Side-chain swaps in a nanobody against a receptor binding protein

The target is a receptor binding protein, or possibly one domain of it. Its site combines a beta strand open to backbone pairing with a neighbouring, largely hydrophobic surface built from strands and loops.

Target sequence: MRKNGWAFLELSWKSSASGSWESGNIGTIPVGYRPARNLRFQPIVQNAINHKWVKVDADGTLSYSNAGGAQDNSAFALYASWPLP

Starting nanobody: QVQLQESGGGLVQPGGSLRLSCAASGSISSDVNFGWYRQDPGKGRELVALIEPGGGTDYAGSVKGRFTISRDNAKNTVYLEMSSLKPEDTAVYYCNARYVYEGRFTVHFWGQGTQVTVSS

Structure prediction before any mutation:
Amino acid sequence: MRKNGWAFLELSWKSSASGSWESGNIGTIPVGYRPARNLRFQPIVQNAINHKWVKVDADGTLSYSNAGGAQDNSAFALYASWPLP
Amino acid sequence: QVQLQESGGGLVQPGGSLRLSCAASGSISSDVNFGWYRQDPGKGRELVALIEPGGGTDYAGSVKGRFTISRDNAKNTVYLEMSSLKPEDTAVYYCNARYVYEGRFTVHFWGQGTQVTVSS
Repeated sequence: MRKNGWAFLELSWKSSASGSWESGNIGTIPVGYRPARNLRFQPIVQNAINHKWVKVDADGTLSYSNAGGAQDNSAFALYASWPLP
Repeated sequence: QVQLQESGGGLVQPGGSLRLSCAASGSISSDVNFGWYRQDPGKGRELVALIEPGGGTDYAGSVKGRFTISRDNAKNTVYLEMSSLKPEDTAVYYCNARYVYEGRFTVHFWGQGTQVTVSS
């Protein structure tokens, strides 16, 4: 039996974290859907000058961080996938 | 690790019936929507039936009245009862488990598929 499936994430989020290098928690990905290692993704952000990361960690933590430079609490979206362990 | 194991596919004559099963194994949340999708070669997967944790169901128009989705939460298994089968129902049928955190994110996972062939 093949053990290597893929998880597919659909995310749309807006948060109050508005400063450079600030972060926020989005939620917890349930056991069984988690990646084998910490992953980082670049979402589409409504305010085009805001760069953010989405973090999908092996322990299930789903969070985001603002990059440096000008930031606000702009909404962002991500579609991502990763192989299951 | 979540695994979805489909079974129950096969060859059947038009007008016949089949029951598909999808057993979810590993650590999977009870807050999971299960769905059956089907796919013809060279096309995308289409939703056939969906069942929510609380038992709410939805069906594609082309199967409404002929297919019934159900779940046994104690066994972590979802079923698709297919009746009055037509040649158009020929496809690979996939089980899908989708976790929904409403207003935040969804994450989903596919089974390996089971072939259903309706032909005389």

Numbering is sequential along each chain and follows no antibody scheme. The nanobody's third binding loop, CDR3, runs alongside the strand, with Arg104, Thr106 and His108 making backbone hydrogen bonds to target Ser12, Glu10 and Phe8. Every structure and effect described here comes from computational prediction, not measurement.

Serine in place of Thr106 and phenylalanine in place of His108 yield a predicted tighter binder. Both keep their backbone bonds, while Ser106 adds a hydrogen bond to target Glu10 and the larger Phe108 ring covers Glu10 as well as Phe8. Either gain could be responsible. This mutant becomes the current lead.

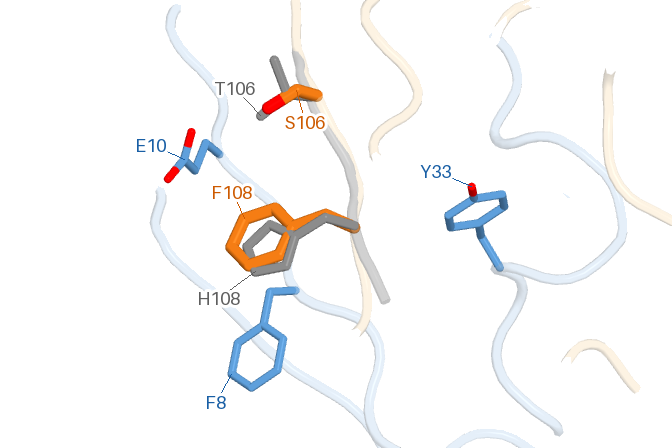
The swaps to Ser106 and Phe108 beside target Phe8, Glu10 and Tyr33, with old side chains gray, new ones orange and target residues blue. The close-ups each come from a single predicted structure, whose polar contacts are dashed; only those that persist from model to model count as bonds in the text.

Following swaps to leucine in place of Ile28 and tyrosine in place of Phe109, the complex shows greatly impaired predicted binding. Position 28, in CDR1, only grazes target Tyr33 either way. Phe109 rests against target Tyr33 and Leu84, whereas tyrosine scarcely reaches them, suggesting that its hydroxyl is poorly accommodated.

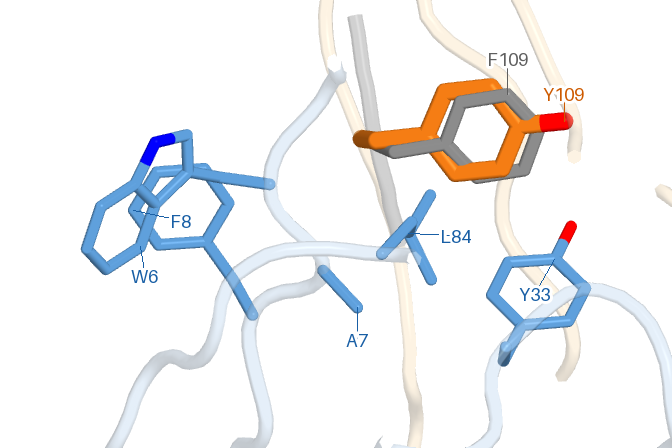
Tyrosine in place of Phe109, near target Trp6, Tyr33 and Leu84.

Aspartate in place of Ser29, with proline in place of both Val32 and Phe108, renders the binder far less potent in prediction. No reliable pose emerges. The two CDR1 positions have little contact to lose, but proline at 108 removes both the aromatic ring and the amide hydrogen available to target Phe8, a plausible cause.

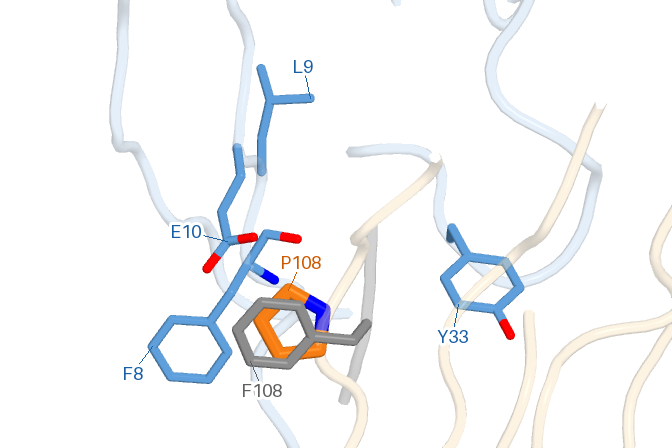
Proline in place of Phe108, overlaid on the lead's pose beside target Phe8 and Glu10.

Glutamine in place of Tyr99, proline in place of Ser106 and isoleucine in place of Val107 are expected to yield a much looser binder. The mutant cannot be placed with confidence. In the lead, Tyr99 and Val107 both touch target Pro30 and Tyr33, and Ser106 pairs with target Glu10. Proline may break that pairing, though all three swaps could contribute.

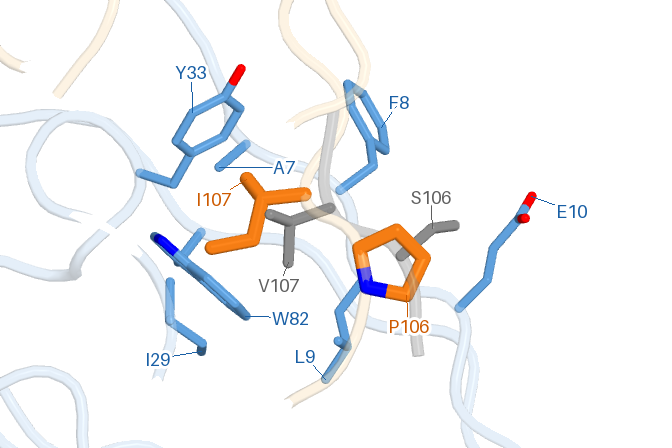
The swaps to Pro106 and Ile107, overlaid on the lead's pose near target Glu10, Ile29 and Tyr33.

With tyrosine in place of both Gly103 and Phe105, and glutamate in place of Phe109, computed binding is severely impaired. The pose is uncertain. In the lead, Gly103 only brushes the target, but Phe105 sits among target Leu9, Leu11, Ile29 and Leu62, and Phe109 meets Tyr33 and Leu84. Adding polarity at both hydrophobic contacts is probably costly.

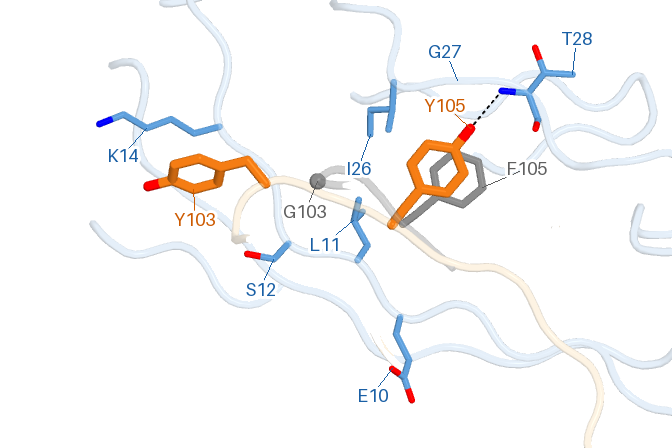
The swaps to Tyr103 and Tyr105, near target Leu11, Ser12 and Ile26.

Tryptophan in place of Tyr99 and tyrosine in place of Phe105 render the modelled binder less potent. Trp99 keeps target Pro30 but loses Tyr33. Tyr105 gains a hydrogen bond to the backbone of target Thr28 and trades contact with Ile29 for Ile26. The new bond apparently fails to repay the disturbed packing, and the lead stands.

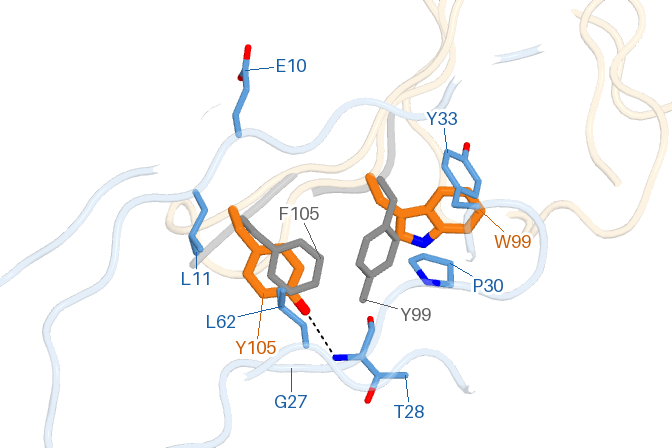
The swaps to Trp99 and Tyr105, near target Thr28, Pro30 and Tyr33.

Asparagine in place of Phe105 and aspartate in place of Ser106 yield a far looser binder by prediction. With no dependable pose, the explanation rests on chemistry. Small, polar asparagine is unlikely to replace a ring among the target's leucines, and aspartate puts a negative charge where serine bonds to the target's acidic Glu10.

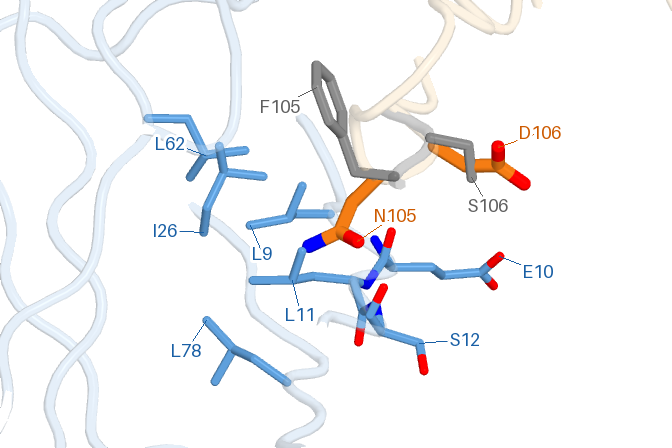
The swaps to Asn105 and Asp106, overlaid on the lead's pose near target Glu10, Leu11 and Leu62.

Following swaps to tryptophan in place of Arg104 and lysine in place of Ser106, predicted binding falls sharply. The arrangement of the complex is unresolved. The lead's Arg104 lies against target Trp13 and bonds to the Ile26 backbone, while its Ser106 bonds to target Glu10. Bulkier replacements may disturb these contacts, but their effects cannot be separated.

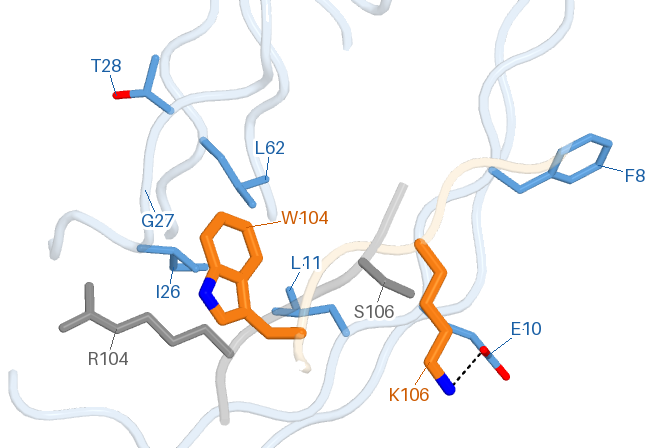
The swaps to Trp104 and Lys106, near target Phe8, Glu10 and Ile26.

Glutamate in place of Tyr99 and glutamine in place of Arg104 are predicted to render the binder less potent. Glu99 still meets target Pro30 and Tyr33, though it offers them a charge instead of a ring. Gln104 retains target Trp13 and Ile26 but loses the backbone bond to Ser12. Either change could explain the decline.

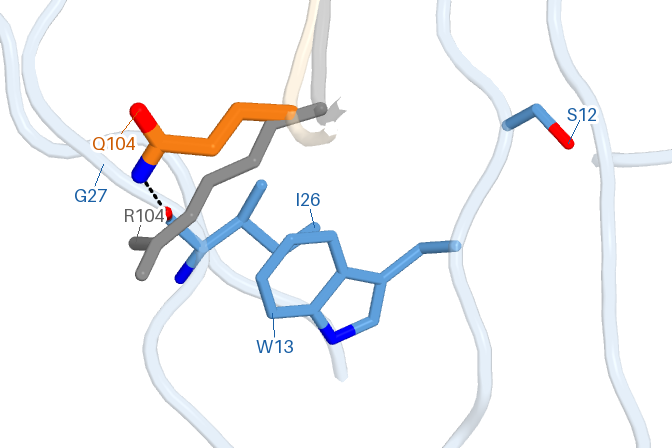
Glutamine in place of Arg104, beside target Ser12, Trp13 and Ile26.

Arginine in place of Glu102, lysine in place of Arg104 and tryptophan in place of Phe105 yield a tighter modelled binder. Position 102 makes no lasting contact either way, and Lys104 keeps target Ser12 and Trp13 while releasing Ile26. Trp105 retains phenylalanine's partners and extends to target Trp13, Ile26 and Thr28. Binder Tyr101 also reaches Trp13, although Ser106 loses its extra hydrogen bond. Fuller packing by the larger ring is a likely reason, but no swap is tested alone. This mutant becomes the current lead.

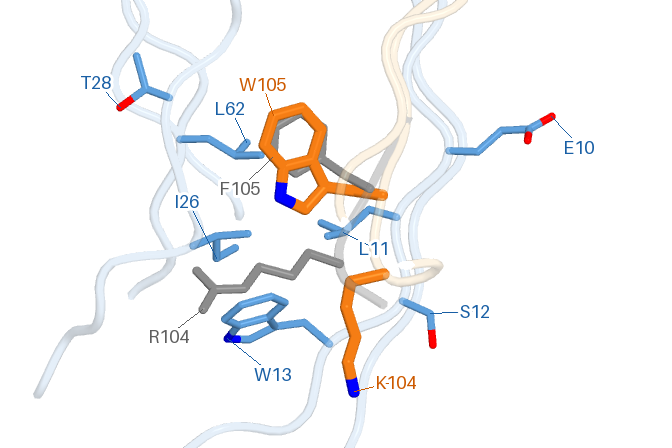
The swaps to Lys104 and Trp105, near target Leu11, Trp13, Thr28 and Leu62.

With aspartate in place of Ile28 and threonine in place of Val32, the complex shows improved predicted binding. The local contacts do not explain it: Asp28 loses a faint touch on target Tyr33, and Thr32 keeps one. The benefit may be indirect, since framework Gln1 now engages target Leu84 and Pro85, and framework Val2 pairs with the backbone of target Gly32. Both swaps join the current lead.

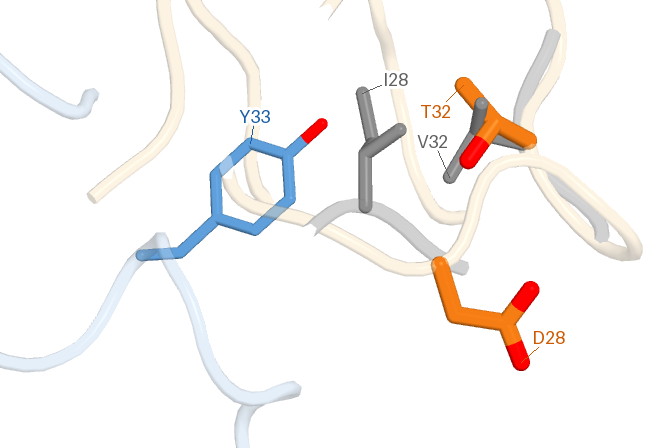
The swaps to Asp28 and Thr32, with target Tyr33.

Threonine in place of Tyr99 and tyrosine in place of Lys104 lower the binder's expected potency. Tyr104 preserves lysine's contacts with target Ser12 and Trp13, although binder Tyr101 leaves Trp13. Thr99 hardly reaches target Pro30, where the old ring rests, and may simply be too short.

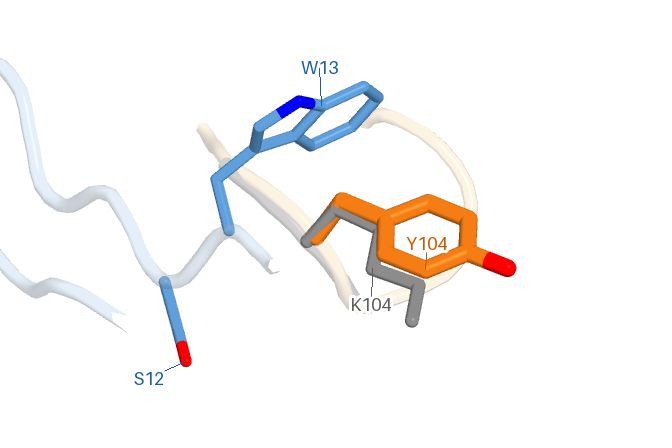
Tyrosine in place of Lys104, beside target Ser12 and Trp13.

Phenylalanine in place of Trp105, isoleucine in place of Val107 and histidine in place of Phe108 yield a much looser predicted binder. Phe105 gives up target Trp13 and Thr28, and His108 gives up target Glu10. Ile107 gains target Ala7, Pro30 and Trp82 but loses Leu9. Its wider reach seems not to offset the two smaller rings, and may itself be a poor fit.

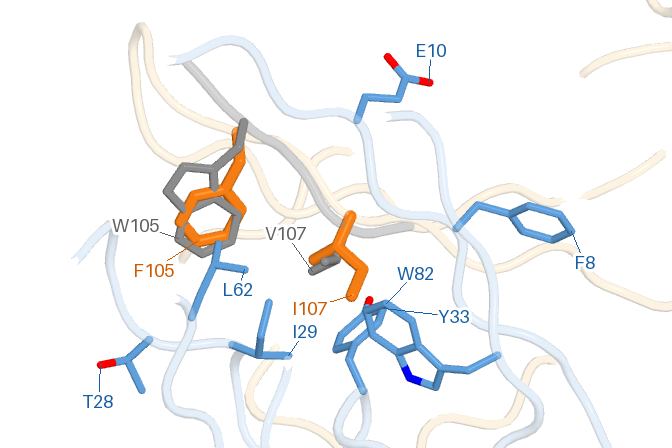
The swaps to Phe105 and Ile107, near target Thr28, Ile29, Tyr33 and Trp82.

Following swaps to asparagine in place of Arg98 and arginine in place of Phe108, computed binding is greatly impaired. Asn98 abandons the salt bridge to target Glu10, and Arg108 forms one instead while keeping target Phe8. Binder Val107 meanwhile shifts from target Leu9 and Ile29 toward Pro30. Relocating the charge appears to preserve the ion pair at the expense of hydrophobic packing.

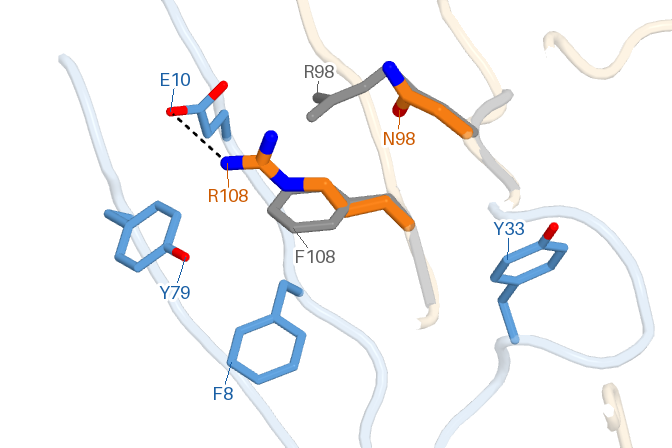
The swaps to Asn98 and Arg108, near target Phe8 and Glu10.

Serine in place of Gly26 and proline in place of Ser106 render the binder far less potent in prediction. No trustworthy pose is found. Gly26, in CDR1, only skims target Val31 and Gly32, so suspicion falls on proline, which lacks the amide hydrogen for pairing with target Glu10.

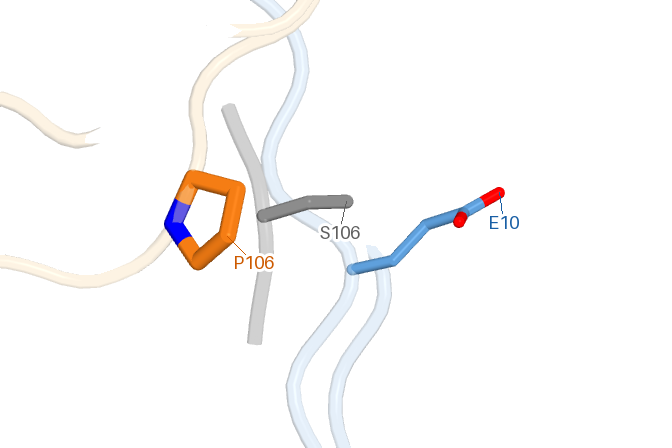
Proline in place of Ser106, overlaid on the lead's pose beside target Glu10.

Histidine in place of Tyr99, phenylalanine in place of Val107 and leucine in place of Phe108 are expected to yield a far looser binder. The mutant's placement is doubtful. Valine fits among target Leu9, Ile29 and Tyr33, where phenylalanine may be too large. The other swaps replace rings that lie on target Pro30 and Phe8.

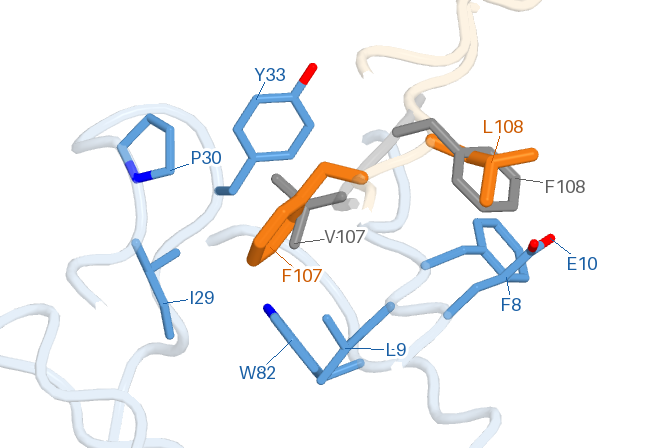
The swaps to Phe107 and Leu108, near target Phe8, Leu9, Ile29 and Tyr33.

With arginine in place of Ser106 and histidine in place of Phe108, the complex shows impaired predicted binding. Arg106 keeps the backbone bond to target Glu10 and adds a salt bridge, but His108 loses phenylalanine's contact with that glutamate. Binder Gln1 and Val2 also lose their hydrogen bonds to the target. The added ion pair seems insufficient compensation.

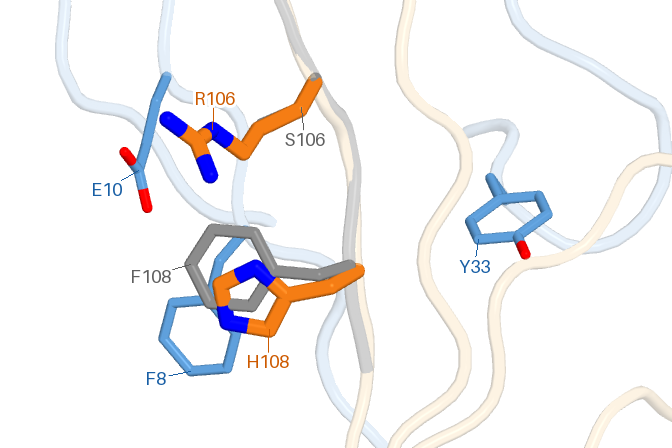
The swaps to Arg106 and His108, beside target Phe8, Glu10 and Tyr33.

The best design is therefore the lead carrying Asp28, Thr32, Arg102, Lys104, Trp105, Ser106 and Phe108. It is predicted to bind far better than the starting nanobody, through a confidently modelled interface.

Final nanobody: QVQLQESGGGLVQPGGSLRLSCAASGSDSSDTNFGWYRQDPGKGRELVALIEPGGGTDYAGSVKGRFTISRDNAKNTVYLEMSSLKPEDTAVYYCNARYVYRGKWSVFFWGQGTQVTVSS

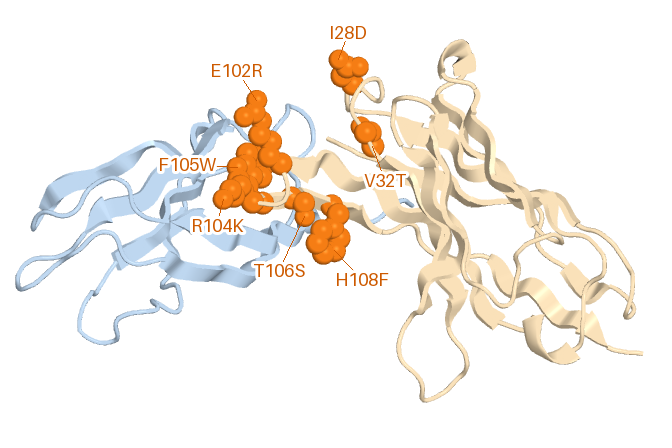
The final complex, with the target pale blue, the binder pale orange and side chains that differ from the start as orange spheres.

The predictions favor a CDR3 whose backbone pairs with the target strand at binder positions 104, 106 and 108, with the intervening side chains filling the hydrophobic surface alongside. The preferred combination has lysine or arginine at 104, a large tryptophan at 105, a small serine at 106, a compact valine at 107 and phenylalanine at 108 and 109. Arg98 supplies the countercharge to target Glu10, Tyr99 covers target Pro30, and polar residues suit the peripheral binder positions 28 and 32.

Because the swaps come in groups, each individual preference remains an inference. The predictions disfavor mutants with proline in the paired segment, hydroxyl, amide or charged groups in place of the hydrophobic rings at 105 and 109, extra bulk at 107, or a replacement for Tyr99. They also caution against gaining a hydrogen bond or salt bridge at the cost of existing packing.